Interviewer: Our target is the primosomal protein N' 3' DNA-binding domain-containing protein from Rhizobiaceae.
Target sequence: MTEATALLVAAVKFKWQKDDKTYDYFIPNGLAPLVEVGRKVVVETARGETTVEVVSIKSESEKAQKTILRIVEPEVADEGEKA
Starting nanobody, numbered sequentially along the chain: QVQLQESGGGLVQAGGSLRLSCAASGGIDKYQIMAWFRQAPGKAREFAAGIRWAGGSTDYEDSVKGRFTISRDNAKNTMYLQMNSLKPEDTAVYYCAAMFVPYDDYPIRPEDVDYWGKGTQVTVSS

Modelled complex:
């Protein structure tokens, strides 16, 4: 049974920012299991796609209007071995 | 390290006009929204007008729409607020604000402002 479920929201920060200000993006349902605090994700911005860091996850937002595009794969030691 | 300096405030009779200026320095190009907020005596600081650095789109609070015009001069890194047909209700301290938003439709709220100016007083007498 599929119902219209409100998307979770990631509060993200941009790398160039010195303060803790965050910006809200929706988490698509397909990415929700993969998004956690500390995760690097790719978002759309007015200047193109940008990698940001997830600072918190919340159930609603008055500000979010765009979604996370994809996650950035976490570093895994065996990936560095070109296996 | 963005610095904002307002000027142009003063006392004016109802029906008159003022033009406020906000000079910006210190890397303002990363902050894609500049805006004017105002705070009347005893009230919260409220959005009045905003302008996007790129593209130049503008937004206005309903009570000032048609009377106020926000604009900017990119060569001088200066934002302006032309205030016409002023009313006593427009009496407030006007604050220049700069904020980064990730995309065009992101809301403009005082809690999202990254840098504030010192404010300039506008007083409209009857």
């Amino acid at each position: 049974m599929t119902e219209a479920t409100a998307l979770l929201v990631a509060a993200v920060k941009f790398k160039w920012q010195k303060d803790d200000k965050t910006y809200d993006y929706f988490i698509p349902n397909g990415l929700a299991p993969l998004v956690e605090v500390g995760r690097k994700v790719v978002v759309e911005t007015a200047r193109g796609e940008t990698t940001v860091e997830v600072v918190s996850i919340k159930s609603e937002s008055e500000k979010a209007q765009k979604t996370i595009l994809r996650i950035v794969e976490p570093e895994v030691a065996d990936e560095g071995e070109k296996a | 390290q963005v610095q904002l300096q307002e000027s142009g405030g003063g006392l004016v009779q109802a029906g008159g006009s003022l033009r406020l200026s906000c000079a910006a320095s210190g890397g303002i190009d990363k902050y894609q929204i500049m805006a004017w907020f105002r705070q009347a005596p005893g009230k919260a600081r409220e959005f009045a007008a905003g302008i996007r650095w790129a593209g130049g789109s503008t937004d206005y609070e309903d009570s000032v729409k048609g009377r106020f015009t926000i604009s900017r001069d990119n060569a001088k890194n200066t934002m302006y607020l032309q205030m016409n047909s002023l009313k006593p209700e427009d009496t407030a301290v006007y604050y220049c604000a700069a904020m980064f938003v990730p995309y065009d439709d992101y809301p403009i709220r005082p809690e999202d402002v990254d840098y504030w100016g010192k404010g300039t007083q506008v007083t409209v007498s009857s």

Designer: Nothing here was measured in a lab: the structures are computed, and each effect on binding is judged from a structure prediction model's own interface score.

Interviewer: First step, Y31A/R52K. Tyr31 is in CDR1 and Arg52 in CDR2, and neither makes a lasting contact with the target in the parent. How does the pair look for binding?

Designer: Poor; binding is predicted to deteriorate, so the parent stays. The model finds no trustworthy placement for Ala31 or Lys52. Since the old side chains touched nothing steadily, the contacts don't explain the loss.

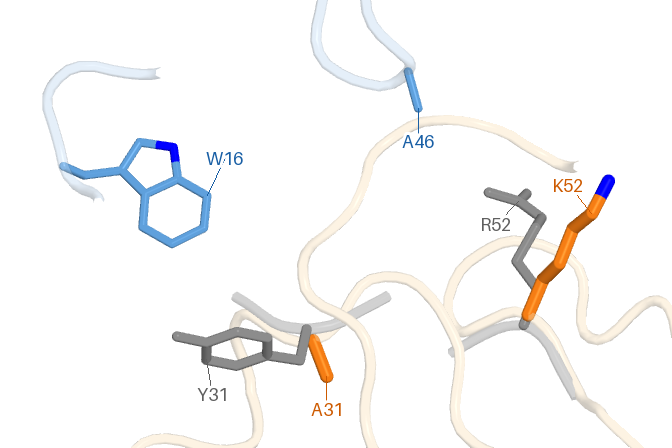
Y31A/R52K laid onto the parent's pose, with the old side chains grey, the new ones orange, and the target's Trp16 and Ala46 blue. Here and below, any dashes link polar atoms that lie close in one sampled model; a bond that most other predictions lack is treated as absent in the text.

Interviewer: Next, Y31H/R109Y. Tyr31 again, plus Arg109 in CDR3, which also has no steady partner on the target. State whether the pair is favourable or unfavourable for binding.

Designer: Neither; it looks neutral in the prediction, and the parent is kept. His31 now rests against the target's Trp16, while Tyr109 still finds nothing lasting. Perhaps one added aromatic contact at the edge is too little to shift the balance.

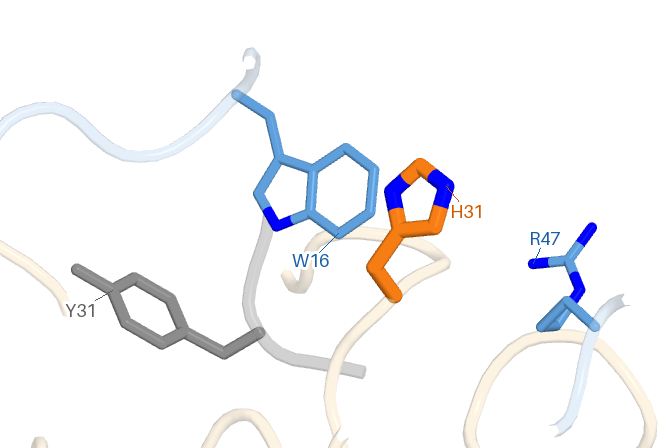
Y31H, with the parent laid onto the new pose, near the target's Trp16 and Arg47.

Interviewer: Now Y103F/D114I, both in CDR3. Tyr103 packs on the target's Tyr25, Gln65 and Lys66, and its side chain hydrogen-bonds to the backbone of Gln65. Asp114 forms a salt bridge with the target's Lys21 but sits close to Asp19, a like charge. Before I put this on the order sheet, tell me: does it hurt binding?

Designer: Yes, binding is expected to suffer, and the parent stands. Neither new residue settles into a reliable position. Phenylalanine keeps the ring but lacks the hydroxyl, and isoleucine carries no charge, so both polar links are probably lost. The pair can't show which loss matters more.

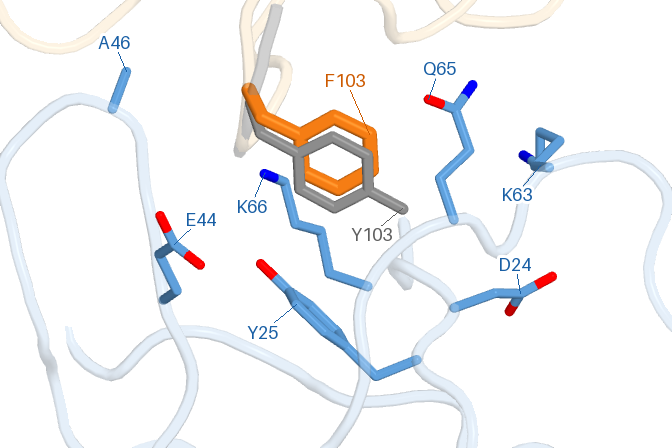
Y103F beside the target's Tyr25, Gln65 and Lys66.

Interviewer: F100V/Y103S is next. Phe100, in CDR3, packs on the target's Phe14, Trp16 and Tyr23, and its backbone hydrogen-bonds to Tyr23. Tyr103 has the contacts you just described. Does this mutation pair reduce the binder's affinity?

Designer: Yes, predicted affinity decreases, and the parent is unchanged. The model can't place Val100 or Ser103 with confidence. Both replacements are smaller and have no ring, so they likely leave the target's aromatic and Tyr25 surfaces poorly covered.

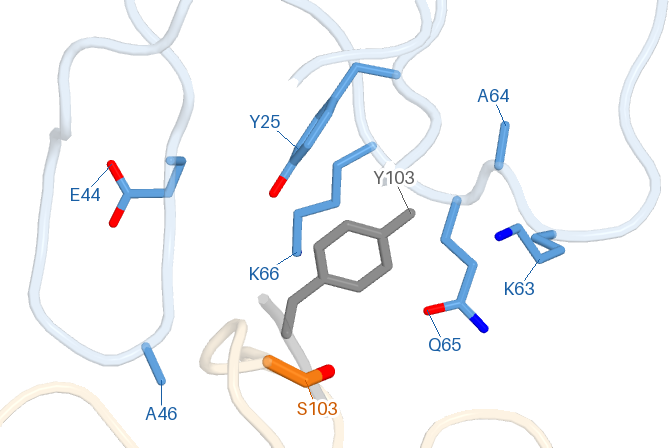
Y103S beside the target's Tyr25, Gln65 and Lys66.

Interviewer: Take Q32W/P102Y. Gln32, in CDR1, only grazes the target's Ala46 and Arg47. Pro102, in CDR3, packs on Phe14, Tyr23 and Tyr25 of the target and shares a backbone-to-backbone hydrogen bond with Ala46. Does binding survive intact?

Designer: No, it weakens in the prediction, so we stay with the parent. Neither Trp32 nor Tyr102 has a pose worth reading. Both are much bulkier than what they replace, and may not fit where the loop lies close to the target.

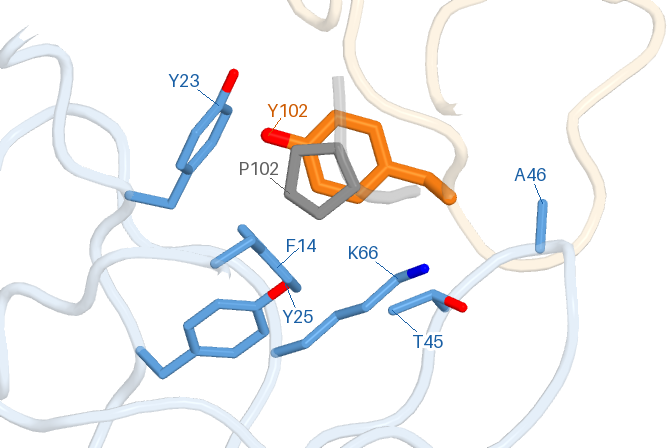
P102Y beside the target's Phe14, Tyr23, Tyr25 and Ala46.

Interviewer: Then Y31F/Y106M. Tyr31 still has no steady target contact. Tyr106, in CDR3, packs on the target's Tyr23 and Lys63, and its side chain hydrogen-bonds to the backbone of Asp24. How does that look?

Designer: Poor; modelled binding gets worse, and the parent remains. Phe31 and Met106 are both left without a dependable position. Methionine is greasy but has neither ring nor hydroxyl, so it probably can't replace what Tyr106 does. The change at 31 is harder to read.

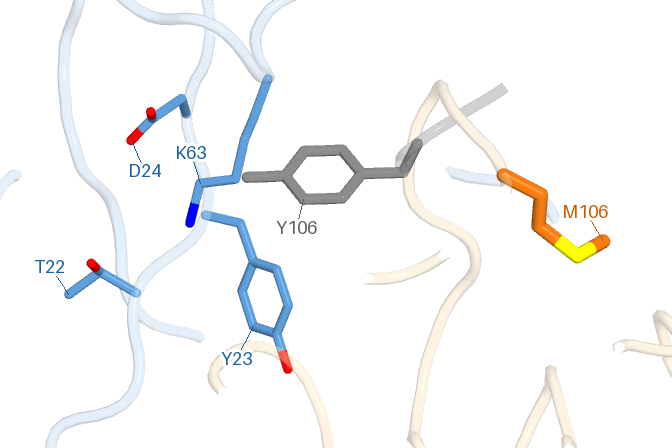
Y106M laid onto the parent's pose, near the target's Tyr23, Asp24 and Lys63.

Interviewer: M99E/F100E puts two acids side by side in CDR3. Met99 has no lasting target contact; Phe100 has its aromatic cluster of Phe14, Trp16 and Tyr23. Favourable or unfavourable?

Designer: Unfavourable, by the prediction, and the parent holds. The model isn't sure where either glutamate goes. A charged side chain is likely a poor substitute for a greasy ring among the target's aromatics. Whether Glu99 adds to the harm is unknown.

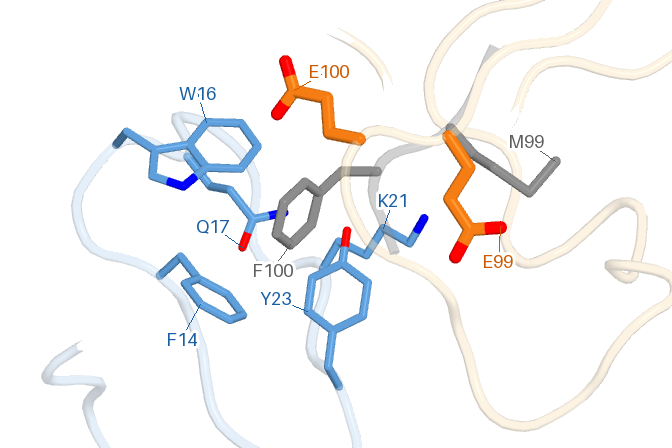
M99E/F100E laid onto the parent's pose, near the target's Phe14, Trp16, Lys21 and Tyr23.

Interviewer: Y106A/D112R stays in CDR3. Tyr106 packs on Tyr23 and Lys63 and bonds to Asp24's backbone, while the backbone of Asp112 hydrogen-bonds to the target's Lys21. Before it goes on the order sheet, does it hurt binding?

Designer: Yes, binding is predicted to suffer; the parent is retained. Ala106 and Arg112 both lack a convincing placement. Alanine is too small to cover Tyr106's surface, and an arginine near Lys21 would bring like charges together, so either could contribute.

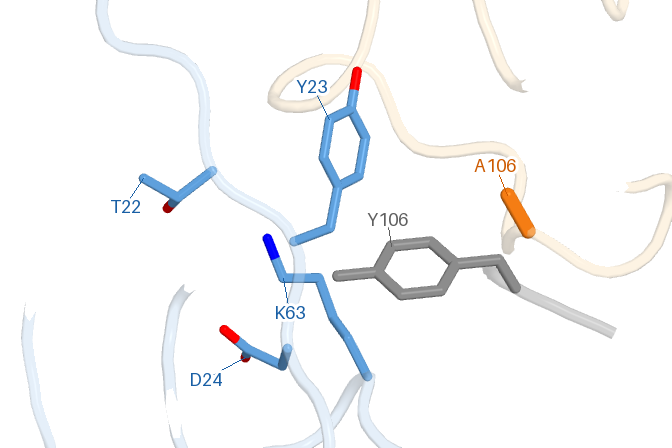
Y106A laid onto the parent's pose, near the target's Tyr23, Asp24 and Lys63.

Interviewer: P102I/Y103W changes two neighbours. Pro102 covers Phe14, Tyr23 and Tyr25 and pairs with Ala46 through the backbone; Tyr103 packs on Tyr25, Gln65 and Lys66 and bonds to Gln65's backbone. Does it reduce affinity?

Designer: Yes, affinity seems to decrease in the model, and the parent survives. No clear position emerges for Ile102 or Trp103. Isoleucine lacks proline's rigid ring, and tryptophan is larger than tyrosine without its hydroxyl, so the local fit is probably disturbed.

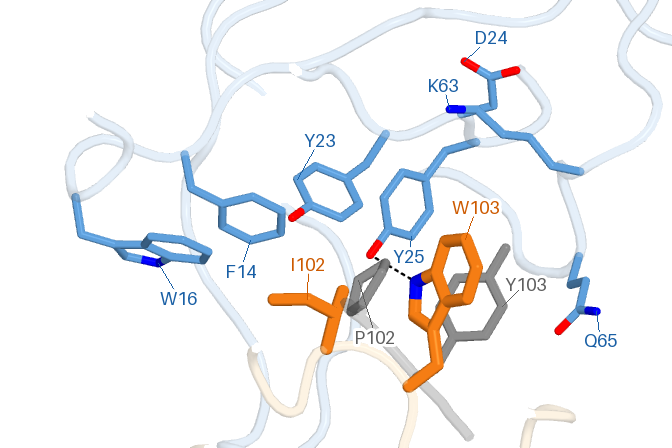
P102I/Y103W beside the target's Phe14, Tyr23, Tyr25 and Gln65.

Interviewer: What about F100R/P102F? Phe100 sits against Phe14, Trp16 and Tyr23, and Pro102 against Phe14, Tyr23 and Tyr25, each with its backbone hydrogen bond. Does binding survive intact?

Designer: No, it is expected to weaken, and the parent carries on. Arg100 and Phe102 can't be located reliably. Putting a long charged chain at 100 likely costs greasy packing, and the ring added two positions along evidently doesn't make up for it.

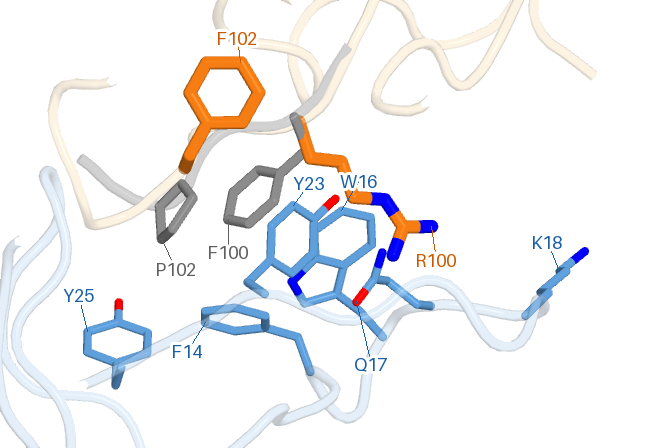
F100R/P102F laid onto the parent's pose, near the target's Phe14, Trp16, Tyr23 and Tyr25.

Interviewer: F100Y/Y106D is gentler at 100, keeping a ring against Phe14, Trp16 and Tyr23. At 106, the tyrosine that packs on Tyr23 and Lys63 and bonds to Asp24's backbone becomes an acid. How does it look for binding?

Designer: Poor; predicted binding declines, and the parent is untouched. Both new side chains are left unresolved. Aspartate is small, has no ring, and would bring a negative charge near the target's Asp24, which may be reason enough. This pair can't tell us whether Tyr100 is harmful.

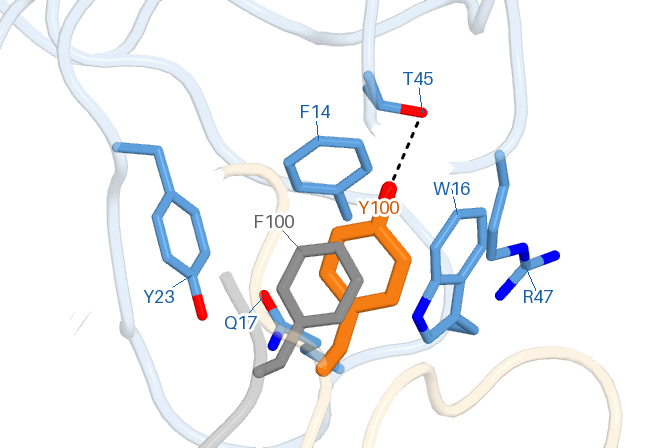
F100Y beside the target's Phe14, Trp16 and Tyr23.

Interviewer: F100I/V113N, then. Phe100 has the same aromatic neighbours, and Val113, late in CDR3, has no steady target contact. Favourable or unfavourable?

Designer: Unfavourable in the model; the parent keeps its place. Neither Ile100 nor Asn113 gets a firm position. Isoleucine is greasy but not aromatic, so it probably stacks less well with the target's rings. The contacts offer no explanation for any effect at 113.

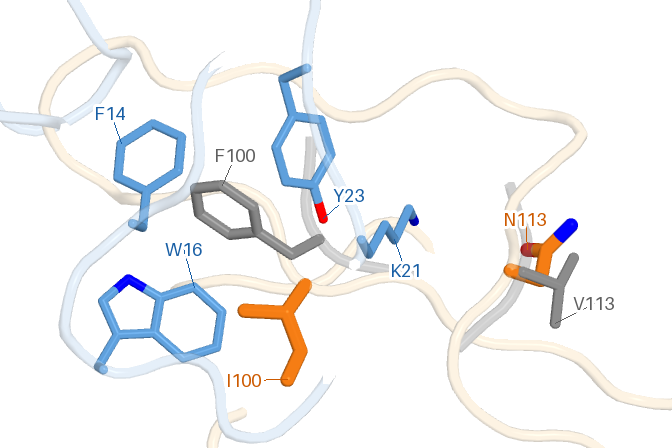
F100I/V113N laid onto the parent's pose, near the target's Phe14, Trp16, Lys21 and Tyr23.

Interviewer: F100Y returns with a milder partner: F100Y/D104A. Phe100 still packs on Phe14, Trp16 and Tyr23, while Asp104, in CDR3, makes only marginal contact with the target's Ala46. Does this one hurt binding?

Designer: Yes, binding is again predicted to suffer, and the parent stays. The poses of Tyr100 and Ala104 are too uncertain to interpret. With so little at stake at 104, tyrosine's extra hydroxyl among greasy rings is a reasonable suspect, though F100Y was never tried alone.

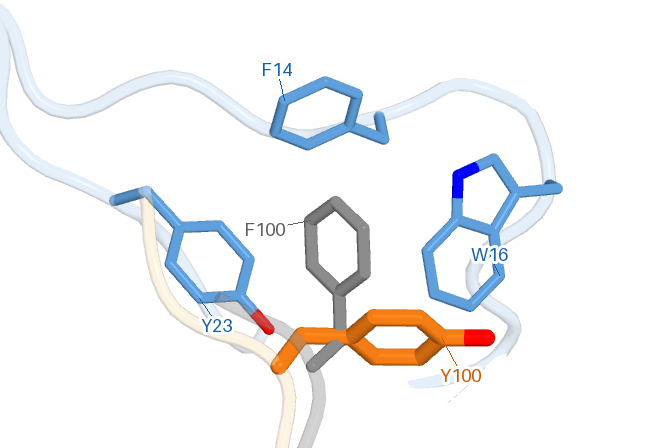
F100Y laid onto the parent's pose, near the target's Phe14, Trp16 and Tyr23.

Interviewer: D105L/P107A is still in CDR3. Asp105's backbone hydrogen-bonds to the target's Gln65, and Pro107 packs on Lys63. Does the pair reduce affinity?

Designer: Yes, computed affinity drops, so the parent remains. Leu105 and Ala107 have no credible placement. Alanine offers less surface to Lys63 than proline, which may matter. At 105 the bond came from the backbone, so losing the side chain's charge doesn't directly explain anything.

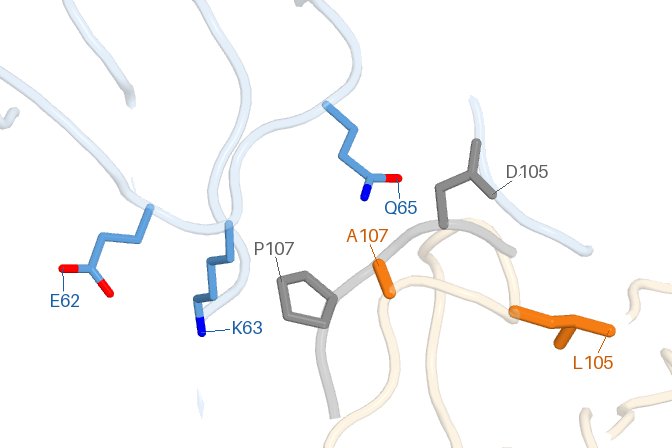
D105L/P107A beside the target's Glu62, Lys63 and Gln65.

Interviewer: Y31V/Y103N combines a CDR1 residue without steady contacts and the CDR3 tyrosine on Tyr25, Gln65 and Lys66. Does binding survive?

Designer: No, it weakens by the prediction, and the parent is kept. The model commits to no position for Val31 or Asn103. Asparagine is polar but small and ringless, so it likely can't provide Tyr103's packing.

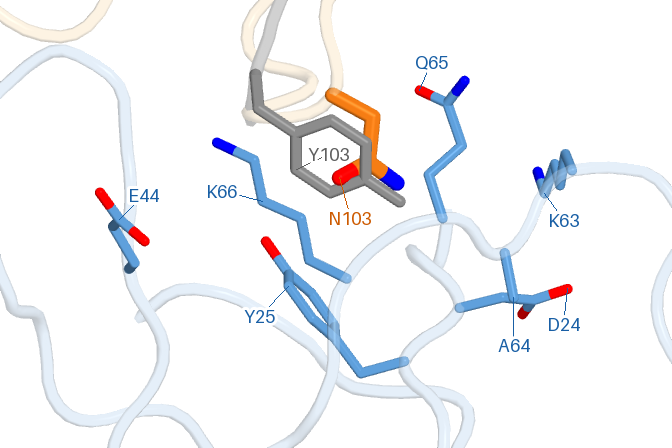
Y103N beside the target's Tyr25, Gln65 and Lys66.

Interviewer: K30E/D114S now. Lys30, in CDR1, brushes the target's Trp16 and Arg47. Asp114 pairs with Lys21 but lies near the like-charged Asp19. How does it look?

Designer: Promising; binding is predicted to improve, and this becomes the new parent. Glu30 packs on Trp16, and Ser114 hydrogen-bonds to Asp19. The backbones of Glu111 and Val113 now bond to Lys21, while Asp112's no longer does. Serine probably helps by removing the repulsion from Asp19, but K30E came with it, so the credit is shared.

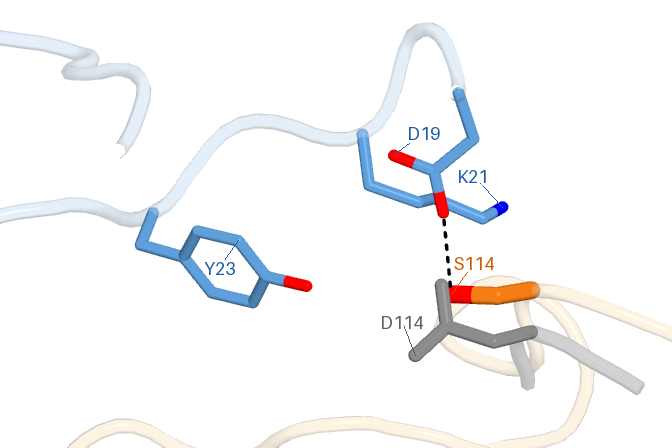
D114S beside the target's Asp19, Lys21 and Tyr23.

Interviewer: From that parent, Y31H/I108F. Tyr31 now packs on the target's Trp16 and Asp19 and hydrogen-bonds to Asp19; Ile108, in CDR3, has no steady contact. Favourable or unfavourable?

Designer: Favourable, as predicted, and both mutations carry forward. His31 keeps Trp16 but gives up Asp19, and Phe108 touches nothing lasting. Elsewhere, Tyr103 gains packing on Thr45 and a side-chain bond to Asp24's backbone, and Asp112 packs on Tyr23. Glu30's packing and Phe100's backbone bond are lost. The gain may come from CDR3 resettling, but the contacts don't say which mutation drives it.

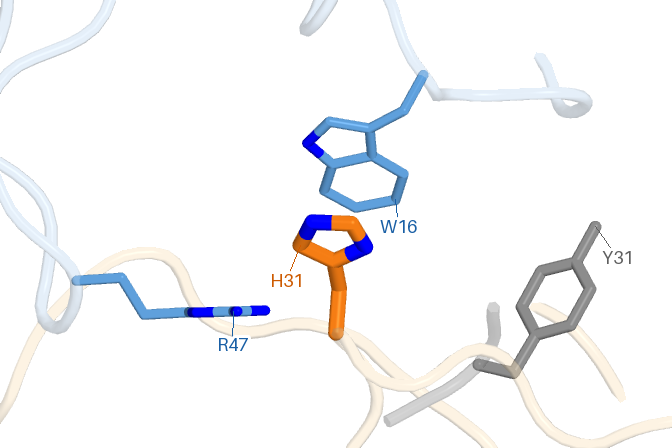
Y31H, with the previous parent laid onto the new pose, near the target's Trp16 and Arg47.

Interviewer: W53F/R109Y, on this parent. Trp53, in CDR2, has no steady target contact; Arg109 now has a salt bridge with the target's Glu62 and packs on Lys63. Does it hurt binding?

Designer: No, it actually helps, according to the model, and it becomes the parent. Tyr109 keeps the packing on Lys63 without the salt bridge, and Phe53 still touches nothing steadily. Phe100 regains its backbone bond to Tyr23, while Tyr103 loses its bonds to the backbones of Asp24, Gln65 and Lys66. Removing a positive charge beside Lys63 may help, but R109Y looked neutral in the earlier background, so setting or W53F could matter.

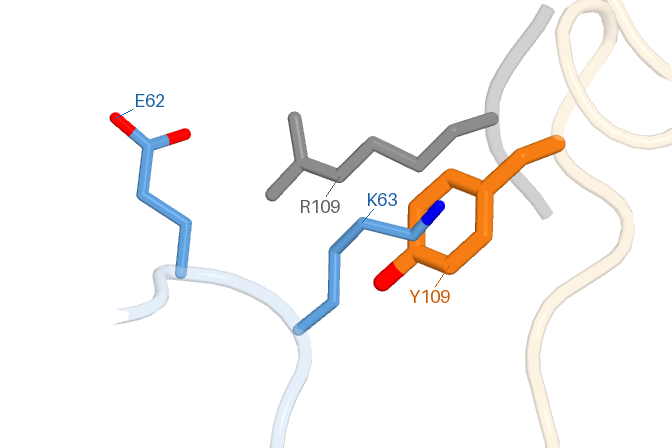
R109Y beside the target's Glu62 and Lys63.

Interviewer: Where does that leave us?

Designer: That last parent is the overall best, predicted to be far better than the start, with a modelled interface of moderate confidence. It carries K30E, Y31H, W53F, I108F, R109Y and D114S.
Final sequence: QVQLQESGGGLVQAGGSLRLSCAASGGIDEHQIMAWFRQAPGKAREFAAGIRFAGGSTDYEDSVKGRFTISRDNAKNTMYLQMNSLKPEDTAVYYCAAMFVPYDDYPFYPEDVSYWGKGTQVTVSS

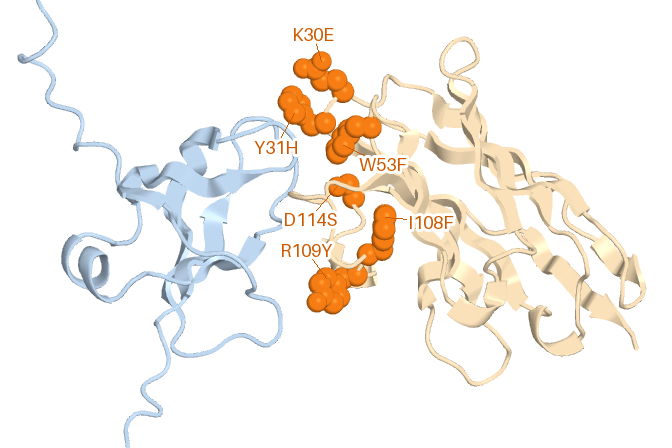
The whole final complex, with the target pale blue, the binder pale orange, and the side chains that differ from the start as orange spheres.

Interviewer: So what does this target want from a binder?

Designer: The predictions favour a CDR3 that lays rings over the target's greasy patch and keeps charge to the rim. Position 100 wants phenylalanine, against Phe14, Trp16 and Tyr23: every pair that replaced it, whether with valine, isoleucine, tyrosine or a charged residue, was predicted to be worse. Position 102 favours compact proline over tyrosine, isoleucine or phenylalanine. Position 103 favours tyrosine, with both ring and hydroxyl; phenylalanine, tryptophan, serine and asparagine all sat in losing pairs. Tyrosine also looks best at 106, where methionine, alanine and aspartate fared poorly.

Around Lys21 and Lys63, the final model uses acids at 111 and 112, backbone bonds from 111 and 113, and a tyrosine at 109. Near Asp19, a small polar serine at 114 looks better suited than another acid. In CDR1, histidine at 31 can rest on Trp16, and it appeared in one neutral and one improved step.

What to avoid, then, is charge or lost aromaticity at 100, small side chains at 103 and 106, and like charges facing each other at the rim. Keep some doubt throughout: every step changed two residues, so no single mutation has been proven responsible, even in the model.